The target was the molybdopterin-guanine dinucleotide biosynthesis protein B (MobB) domain-containing protein from Acidobacteriota.

Target sequence: MRQIVVGGHTRNIGKTTLVAGLIRELEPLGWTAVKITQYGHGICSLDGEPCGCAPREHAFVLTEELDAAGASDTSRLLAAGARRSLWLRVREGQLAPALPLLRKALARDEWVIFESNSIMEFVEPDLYIAVLDPSRSDFKDSSRKFLDRVDAFVAAESRAGRMAWPDAAWRPRAGVPQFFLPRAGTLTPEICRFVRSKLDLPEAGVVSGLRAPLAEKRSSRVRTE

Starting minibinder: MSSYIPVYLGGKLIPINEVDTKEDLLEAKKLHERKKVLAYDDEEFKYDREEILRAIDEAIAKL

Folding the sequences together gives this model.
Amino acid sequence: MRQIVVGGHTRNIGKTTLVAGLIRELEPLGWTAVKITQYGHGICSLDGEPCGCAPREHAFVLTEELDAAGASDTSRLLAAGARRSLWLRVREGQLAPALPLLRKALARDEWVIFESNSIMEFVEPDLYIAVLDPSRSDFKDSSRKFLDRVDAFVAAESRAGRMAWPDAAWRPRAGVPQFFLPRAGTLTPEICRFVRSKLDLPEAGVVSGLRAPLAEKRSSRVRTE
Amino acid sequence: MSSYIPVYLGGKLIPINEVDTKEDLLEAKKLHERKKVLAYDDEEFKYDREEILRAIDEAIAKL
Repeated sequence: MRQIVVGGHTRNIGKTTLVAGLIRELEPLGWTAVKITQYGHGICSLDGEPCGCAPREHAFVLTEELDAAGASDTSRLLAAGARRSLWLRVREGQLAPALPLLRKALARDEWVIFESNSIMEFVEPDLYIAVLDPSRSDFKDSSRKFLDRVDAFVAAESRAGRMAWPDAAWRPRAGVPQFFLPRAGTLTPEICRFVRSKLDLPEAGVVSGLRAPLAEKRSSRVRTE
Repeated sequence: MSSYIPVYLGGKLIPINEVDTKEDLLEAKKLHERKKVLAYDDEEFKYDREEILRAIDEAIAKL
């Protein structure tokens, strides 16, 4: 089983968008996407009272998305070309008990991409990418825990200037590349080459044969900015 | 027996005979048309999707 993990340092920073981009780029491999969402217990009332919605419910639920036309994150991944799109919802602290059933569900999958930080406690992926938003300072503890294992950082290029690290605990290891996306979900040739190299895959795109002299600078034919 | 088949509703699995309204049965039907439940808690989900949808239709017909 070959594995990519895509995480991020906070919520709502474009992890699903990057996962979708990777699936599109690597579509012929037949990726199974697994989104892992953790839910806490607590007071669910605005008045601060304990409520009956405090879960006695399932510790985890695993579902497969069947509707590529839906608006959910799992639908987006299926529409991107995932062979399967799974969603594991798990109570905080209950990921370890869920793993045997998740592993069984993935037993015949050769290529798996996870949207998660917390799965990093239980897997050694071929590639671990962290998605960043340099303008945000809210960090999940789970994303800090595995920072030393990150193979690359990805951030939206709309953040002009350098990435700003919120504190010393978020500084990348020396030599870990940082990529910028021109727009969410659009992979640059640089990112594609990096991912394919890390997975020991051939380059995408076929040289179309002889061309006019290389008098002009060309880095990519991507025109999606 | 089919009345004890669980359906996915409101983020949890509920026995079909505990679903009180046609509106909730129709909501459960939509969820099972769009998603396949694979597992919950430490259990593998043993009901196939076609069986679930048939049981929902039978329950609606009894209301």

All structures and binding outcomes here were computed rather than measured.

The first mutant, D41P, was predicted to bind about as well as the starting design. The binder's loop residue D41 had hydrogen-bonded to target H58 and the backbone of A59 and F60. Proline, which has no amide hydrogen, gave up those bonds but packed against all three residues, perhaps an even trade. D41 stayed.

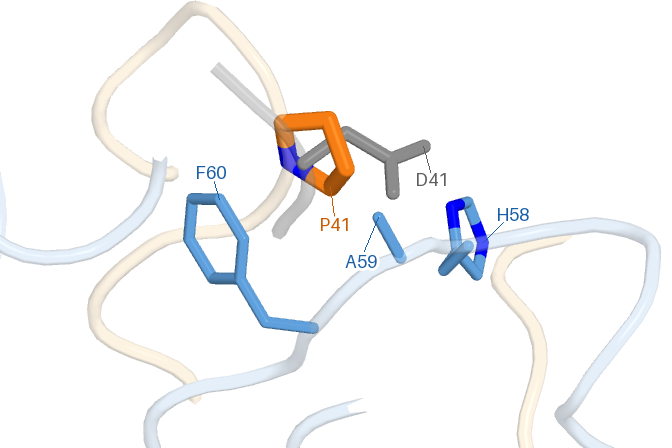
D41P beside target H58, A59 and F60, with the old side chain in gray, the new one in orange and target residues in blue. Throughout, dashed lines are the polar contacts of just the one model drawn; some don't hold up in repeat predictions, and the text doesn't count them.

With K36F in the binder, affinity was expected to fall. Both residues made the same backbone hydrogen bond from strand 3 to target E64, and binder R34 even gained a salt bridge to target D67. The contacts did not explain the decline, and the swap was dropped.

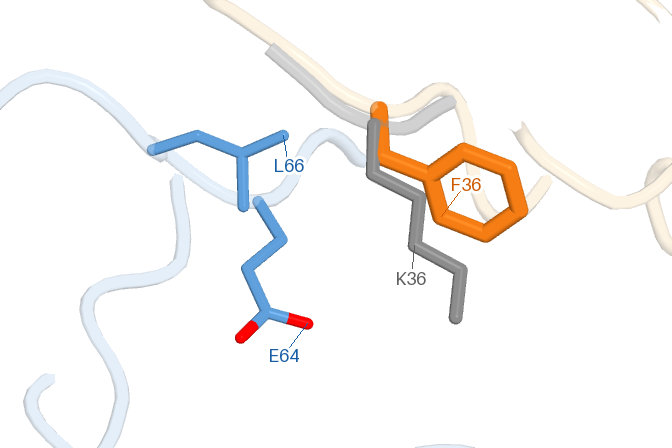
K36F near target E64 and L66.

For V37K+Y40W+D41I, predicted affinity went sharply down. Binder V37 had only grazed target L62 and T63, while Y40 rested on target H58. Isoleucine could not have reproduced the side-chain hydrogen bonding of D41, but the mutant could not be placed reliably on the target, and no single swap could be blamed. The starting design remained in place.

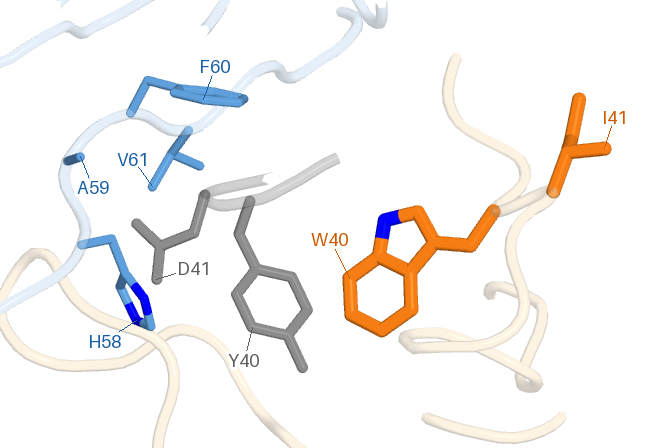
D41I and Y40W laid onto the earlier pose, with target H58, A59, F60 and V61.

The modelled effect of V19I+K35Y+K62R on affinity was beneficial. In strand 3, K35 had formed a salt bridge with target E65. Tyrosine instead packed against target T63 and E65 and hydrogen-bonded to E49, while the binder's neighbouring R34 took over the salt bridge and bonded to target S72. Positions 19 and 62 made no lasting target contact, so the broad tyrosine ring was the likeliest contributor, though it was never tested alone. This became the best design so far.

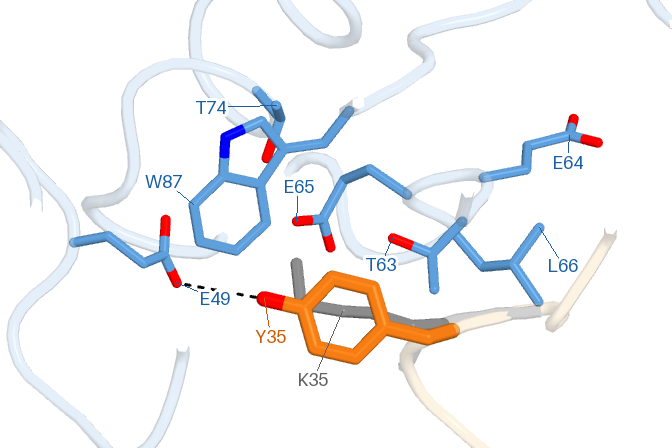
K35Y among target residues including E49, T63, E65 and W87.

Adding K12F+L13M+N17G left predicted binding about as it was. In strand 2, position 12 exchanged a salt bridge with target E57 for packing against H58, and methionine preserved leucine's contacts with that same histidine. Loop position 17 had no stable partner on the target. The mutant was not kept.

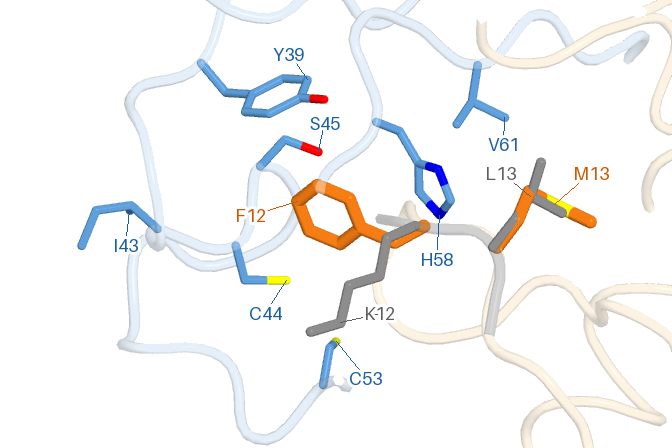
K12F and L13M, with the old binder laid onto the new pose, near target residues including H58 and V61.

Versus the best design so far, K36F+L38K+D42T was predicted to be a much weaker binder. L38, in strand 3, had nestled against target L62 and L86. Lysine lost the L86 contact and, despite a salt bridge to target E64, brought positive charge near target R84. That plausibly hurt, but F36, now touching target L66, had already been unfavourable alone. Position 42 stayed peripheral, and all three swaps were discarded.

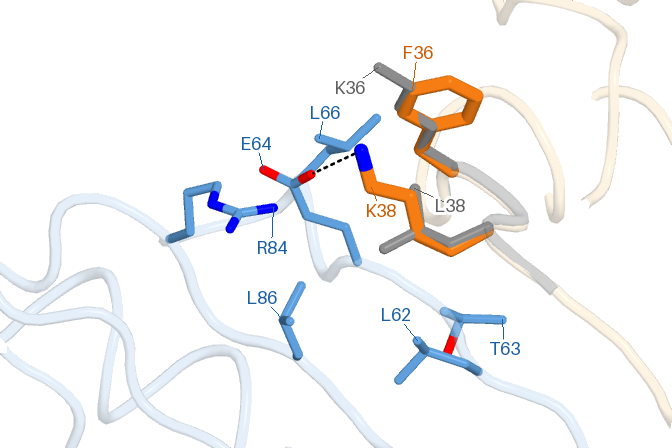
L38K and K36F near target residues including L62, E64, L66, R84 and L86.

When the binder carried N17G+I52V, its computed affinity rose. Neither loop position 17 nor position 52 in helix 2 held a steady target contact before or after, so the interface offered no explanation. An effect on the binder's own fold was possible. Both swaps joined the best design so far.

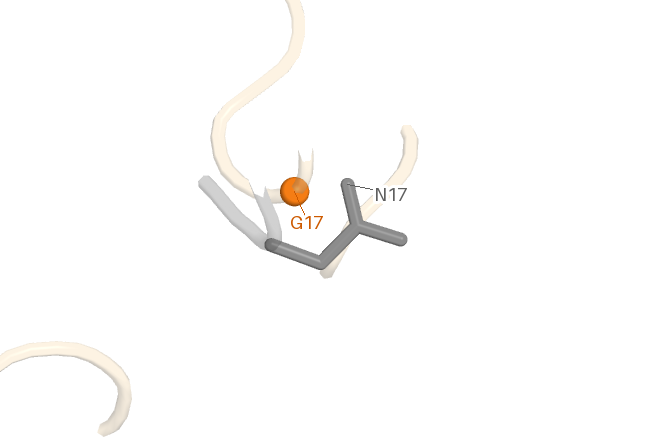
N17G, with no target residue close enough to draw.

For K12N+A39V+D41H, the affinity prediction moved down. Asparagine lost the salt bridge to target E57. Histidine kept the backbone bond to target F60 but lost the hydrogen bonds to H58 and A59. Valine added packing against target F60 and L62, apparently too little to compensate, and the mutant was set aside.

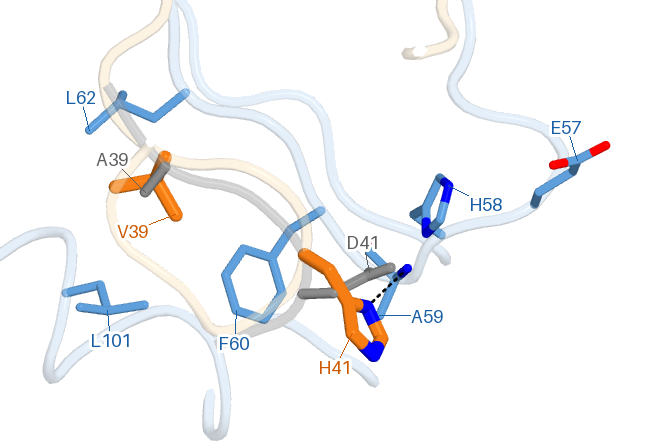
D41H and A39V near target residues including H58, A59, F60, L62 and L101.

From K12G alone, essentially no effect on affinity was expected. Removing the side chain erased both packing and the salt bridge with target E57, suggesting that this pair contributed little overall. Exposed charges are often nearly as well satisfied by water as by each other. K12 was retained.

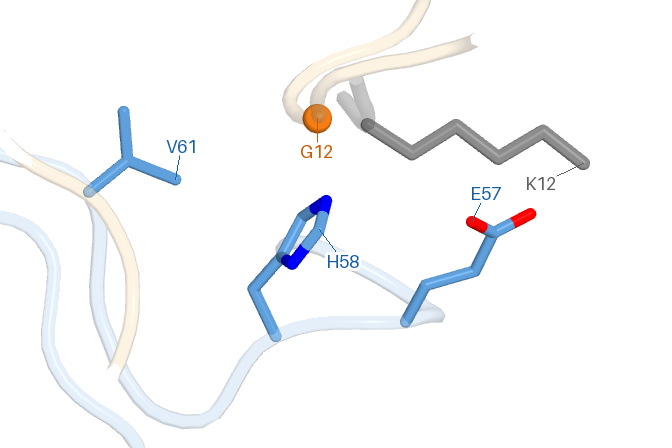
K12G beside target E57, H58 and V61.

Introducing G11N+R34M+L38F greatly weakened modelled binding. R34, in helix 1, had formed salt bridges with target E49 and E65 and a hydrogen bond with S72, none of which methionine could supply. Loop position 11 traded a backbone bond to target R56 for contacts with C44 and L46, and the bulkier F38 left target L86 for E64 and A105. Binder Y8 and L13 also lost contacts. The damage could not be assigned to one swap, and none was kept.

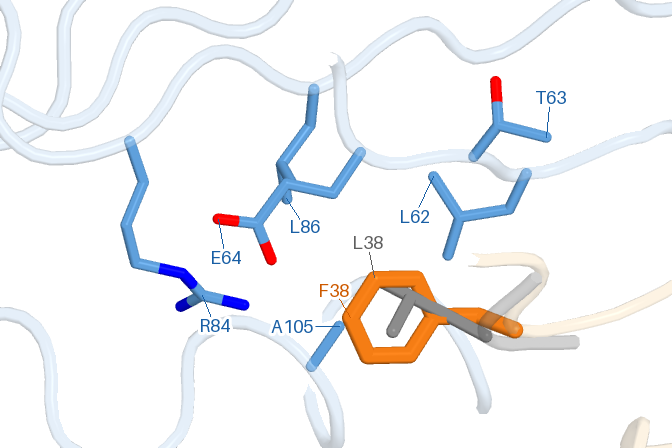
L38F among target residues including L62, E64, L86 and A105.

Compared with the best design so far, Y8N+A39R was predicted to bind far more weakly. Y8, in strand 1, had lain against target V61 and R89 and hydrogen-bonded to the latter, whereas asparagine held no contact. A39 had made a backbone bond to target L62 and packed against L101, and arginine lost both. Binder E44 also parted from target K104. A long, charged residue may have pried strand 3 away, though losing the tyrosine could have mattered as much. Both swaps were dropped.

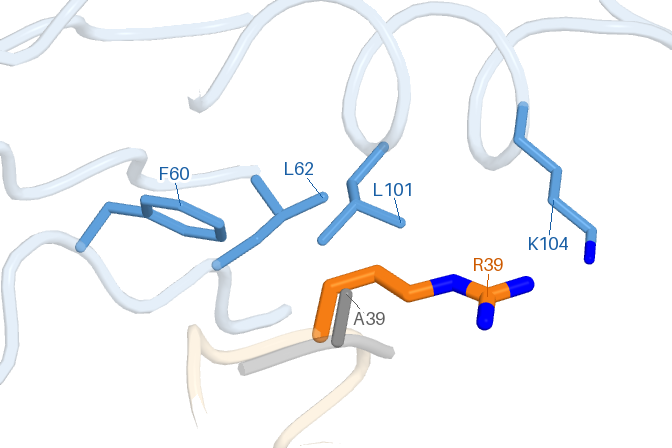
A39R near target F60, L62, L101 and K104.

With L13F in the binder, affinity was expected to rise. The backbone bond from strand 2 to target H58 survived, and the ring packed against both H58 and V61. Although binder Y8 lost its own contact with that valine, the larger, flatter side chain seemed to cover the patch better. L13F entered the best design so far.

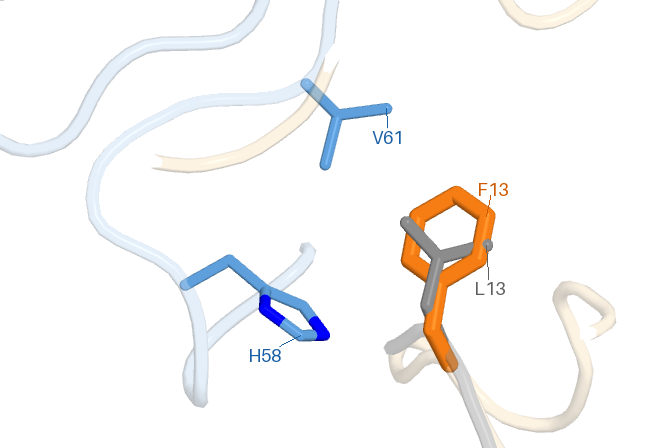
L13F beside target H58 and V61.

For E33K, predicted affinity stayed flat. This helix 1 position merely brushed target L66 with either charge, probably explaining why the reversal mattered so little. E33 remained.

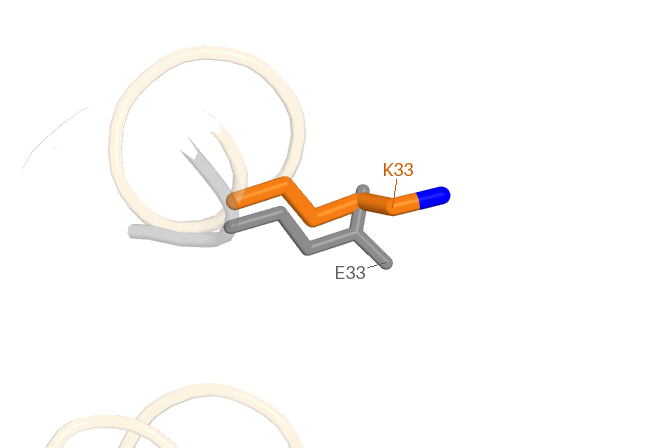
E33K, with no target residue near enough to show.

The computed effect of V37H was severely detrimental, and the mutant had no dependable bound pose. Valine had hardly touched target L62 and T63, but it sat between binder K36 and L38, whose backbones bonded to the target. Valine favours strands, and a polar ring may have disturbed this one's shape or packing. V37 stayed.

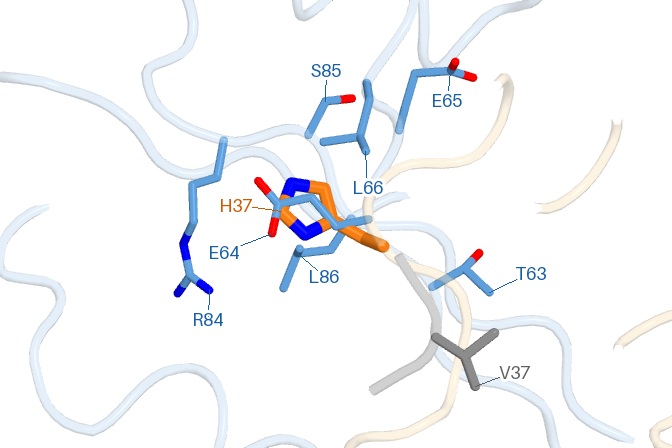
V37H laid onto the earlier pose, near target residues including T63, E64 and L86.

Making F13M+E33K+Y47F weakened predicted binding. Methionine held on to target H58 but lost V61. Since E33K had been neutral alone and loop position 47 made no lasting target contact, losing the F13 ring was the most plausible cause. The mutant was not carried forward.

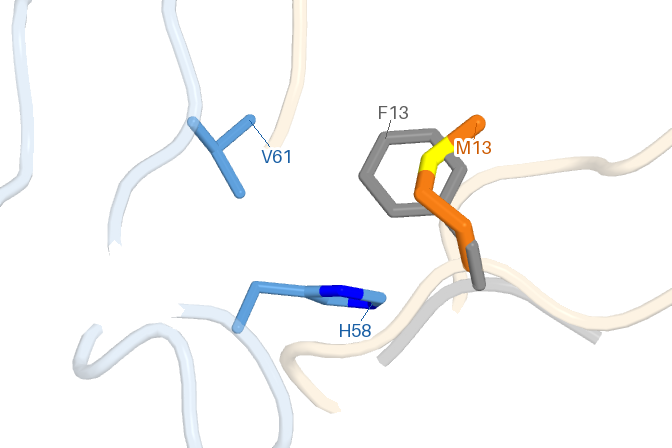
F13M beside target H58 and V61.

Against the best design so far, G11Y+V37M was modelled as an about equally good binder. Tyrosine reached target G52 and C53 without evident net benefit. Methionine, like valine, only skimmed target L62 and T63, suggesting that position 37 needed a nonpolar side chain more than valine's particular shape. Neither swap was adopted.

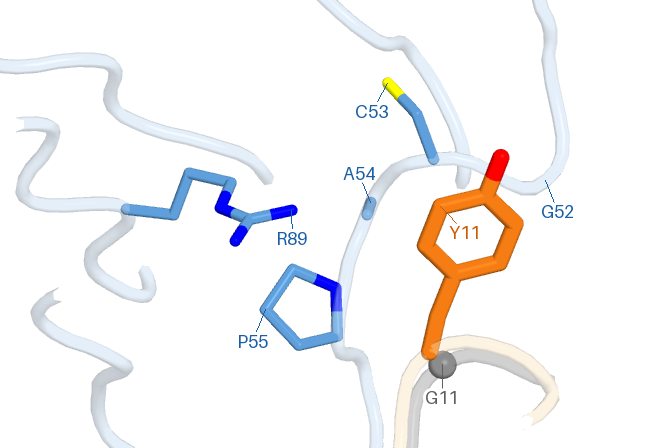
G11Y near target residues including G52 and C53.

When the binder carried K12F+F13M+K46G, its predicted affinity fell steeply. F12 gave up the salt bridge with target E57 to pack against Y39, S45 and H58, while M13 this time kept both target H58 and V61. The contacts did not account for so large a loss. The missing F13 ring, or a loop loosened by glycine at position 46, away from the interface, may have contributed. The mutant was discarded.

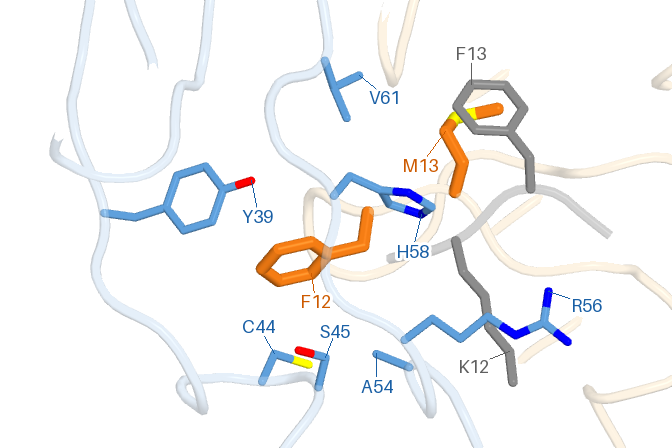
K12F and F13M among target residues including Y39, S45, H58 and V61.

The overall best design carried L13F+N17G+V19I+K35Y+I52V+K62R and was predicted to bind far better than the start, with a confidently modelled interface.

Final sequence: MSSYIPVYLGGKFIPIGEIDTKEDLLEAKKLHERYKVLAYDDEEFKYDREEVLRAIDEAIARL

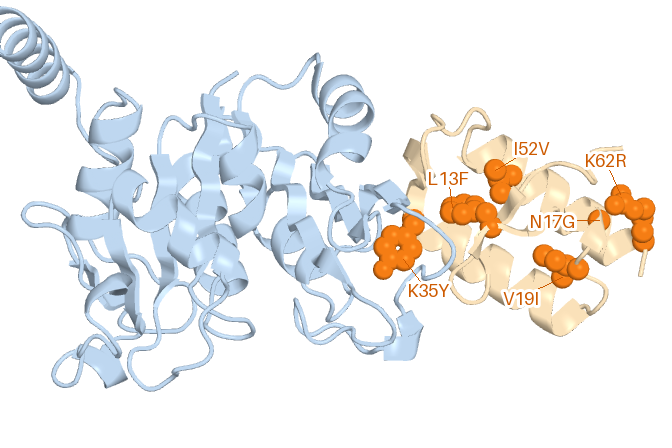
The final complex, with the target in pale blue, the binder in pale orange and side chains that differ from the start as orange spheres.

The predictions favoured a binder that paired its backbone, at positions 34, 36, 38, 39 and 41, with the target stretch from F60 to L66. Around that pairing they favoured aromatic rings: F13 against target H58 and V61, and probably Y35 against target T63, E65 and W87. Binder position 37 fared best as a nonpolar residue, valine or methionine.

On the less direct evidence of combined swaps, they also favoured Y8 beside target R89, arginine at 34 beside target E65, leucine at 38 against target L62 and L86, and a small residue at 39 facing target L101. Position 41 accepted aspartate or proline, and the charges at 12 and 33 mattered little. The predictions argued directly against histidine at 37 and phenylalanine at 36, and more tentatively against stripping the ring from 8 or 13, removing the charge at 34, or putting charged or bulky side chains at 38 and 39.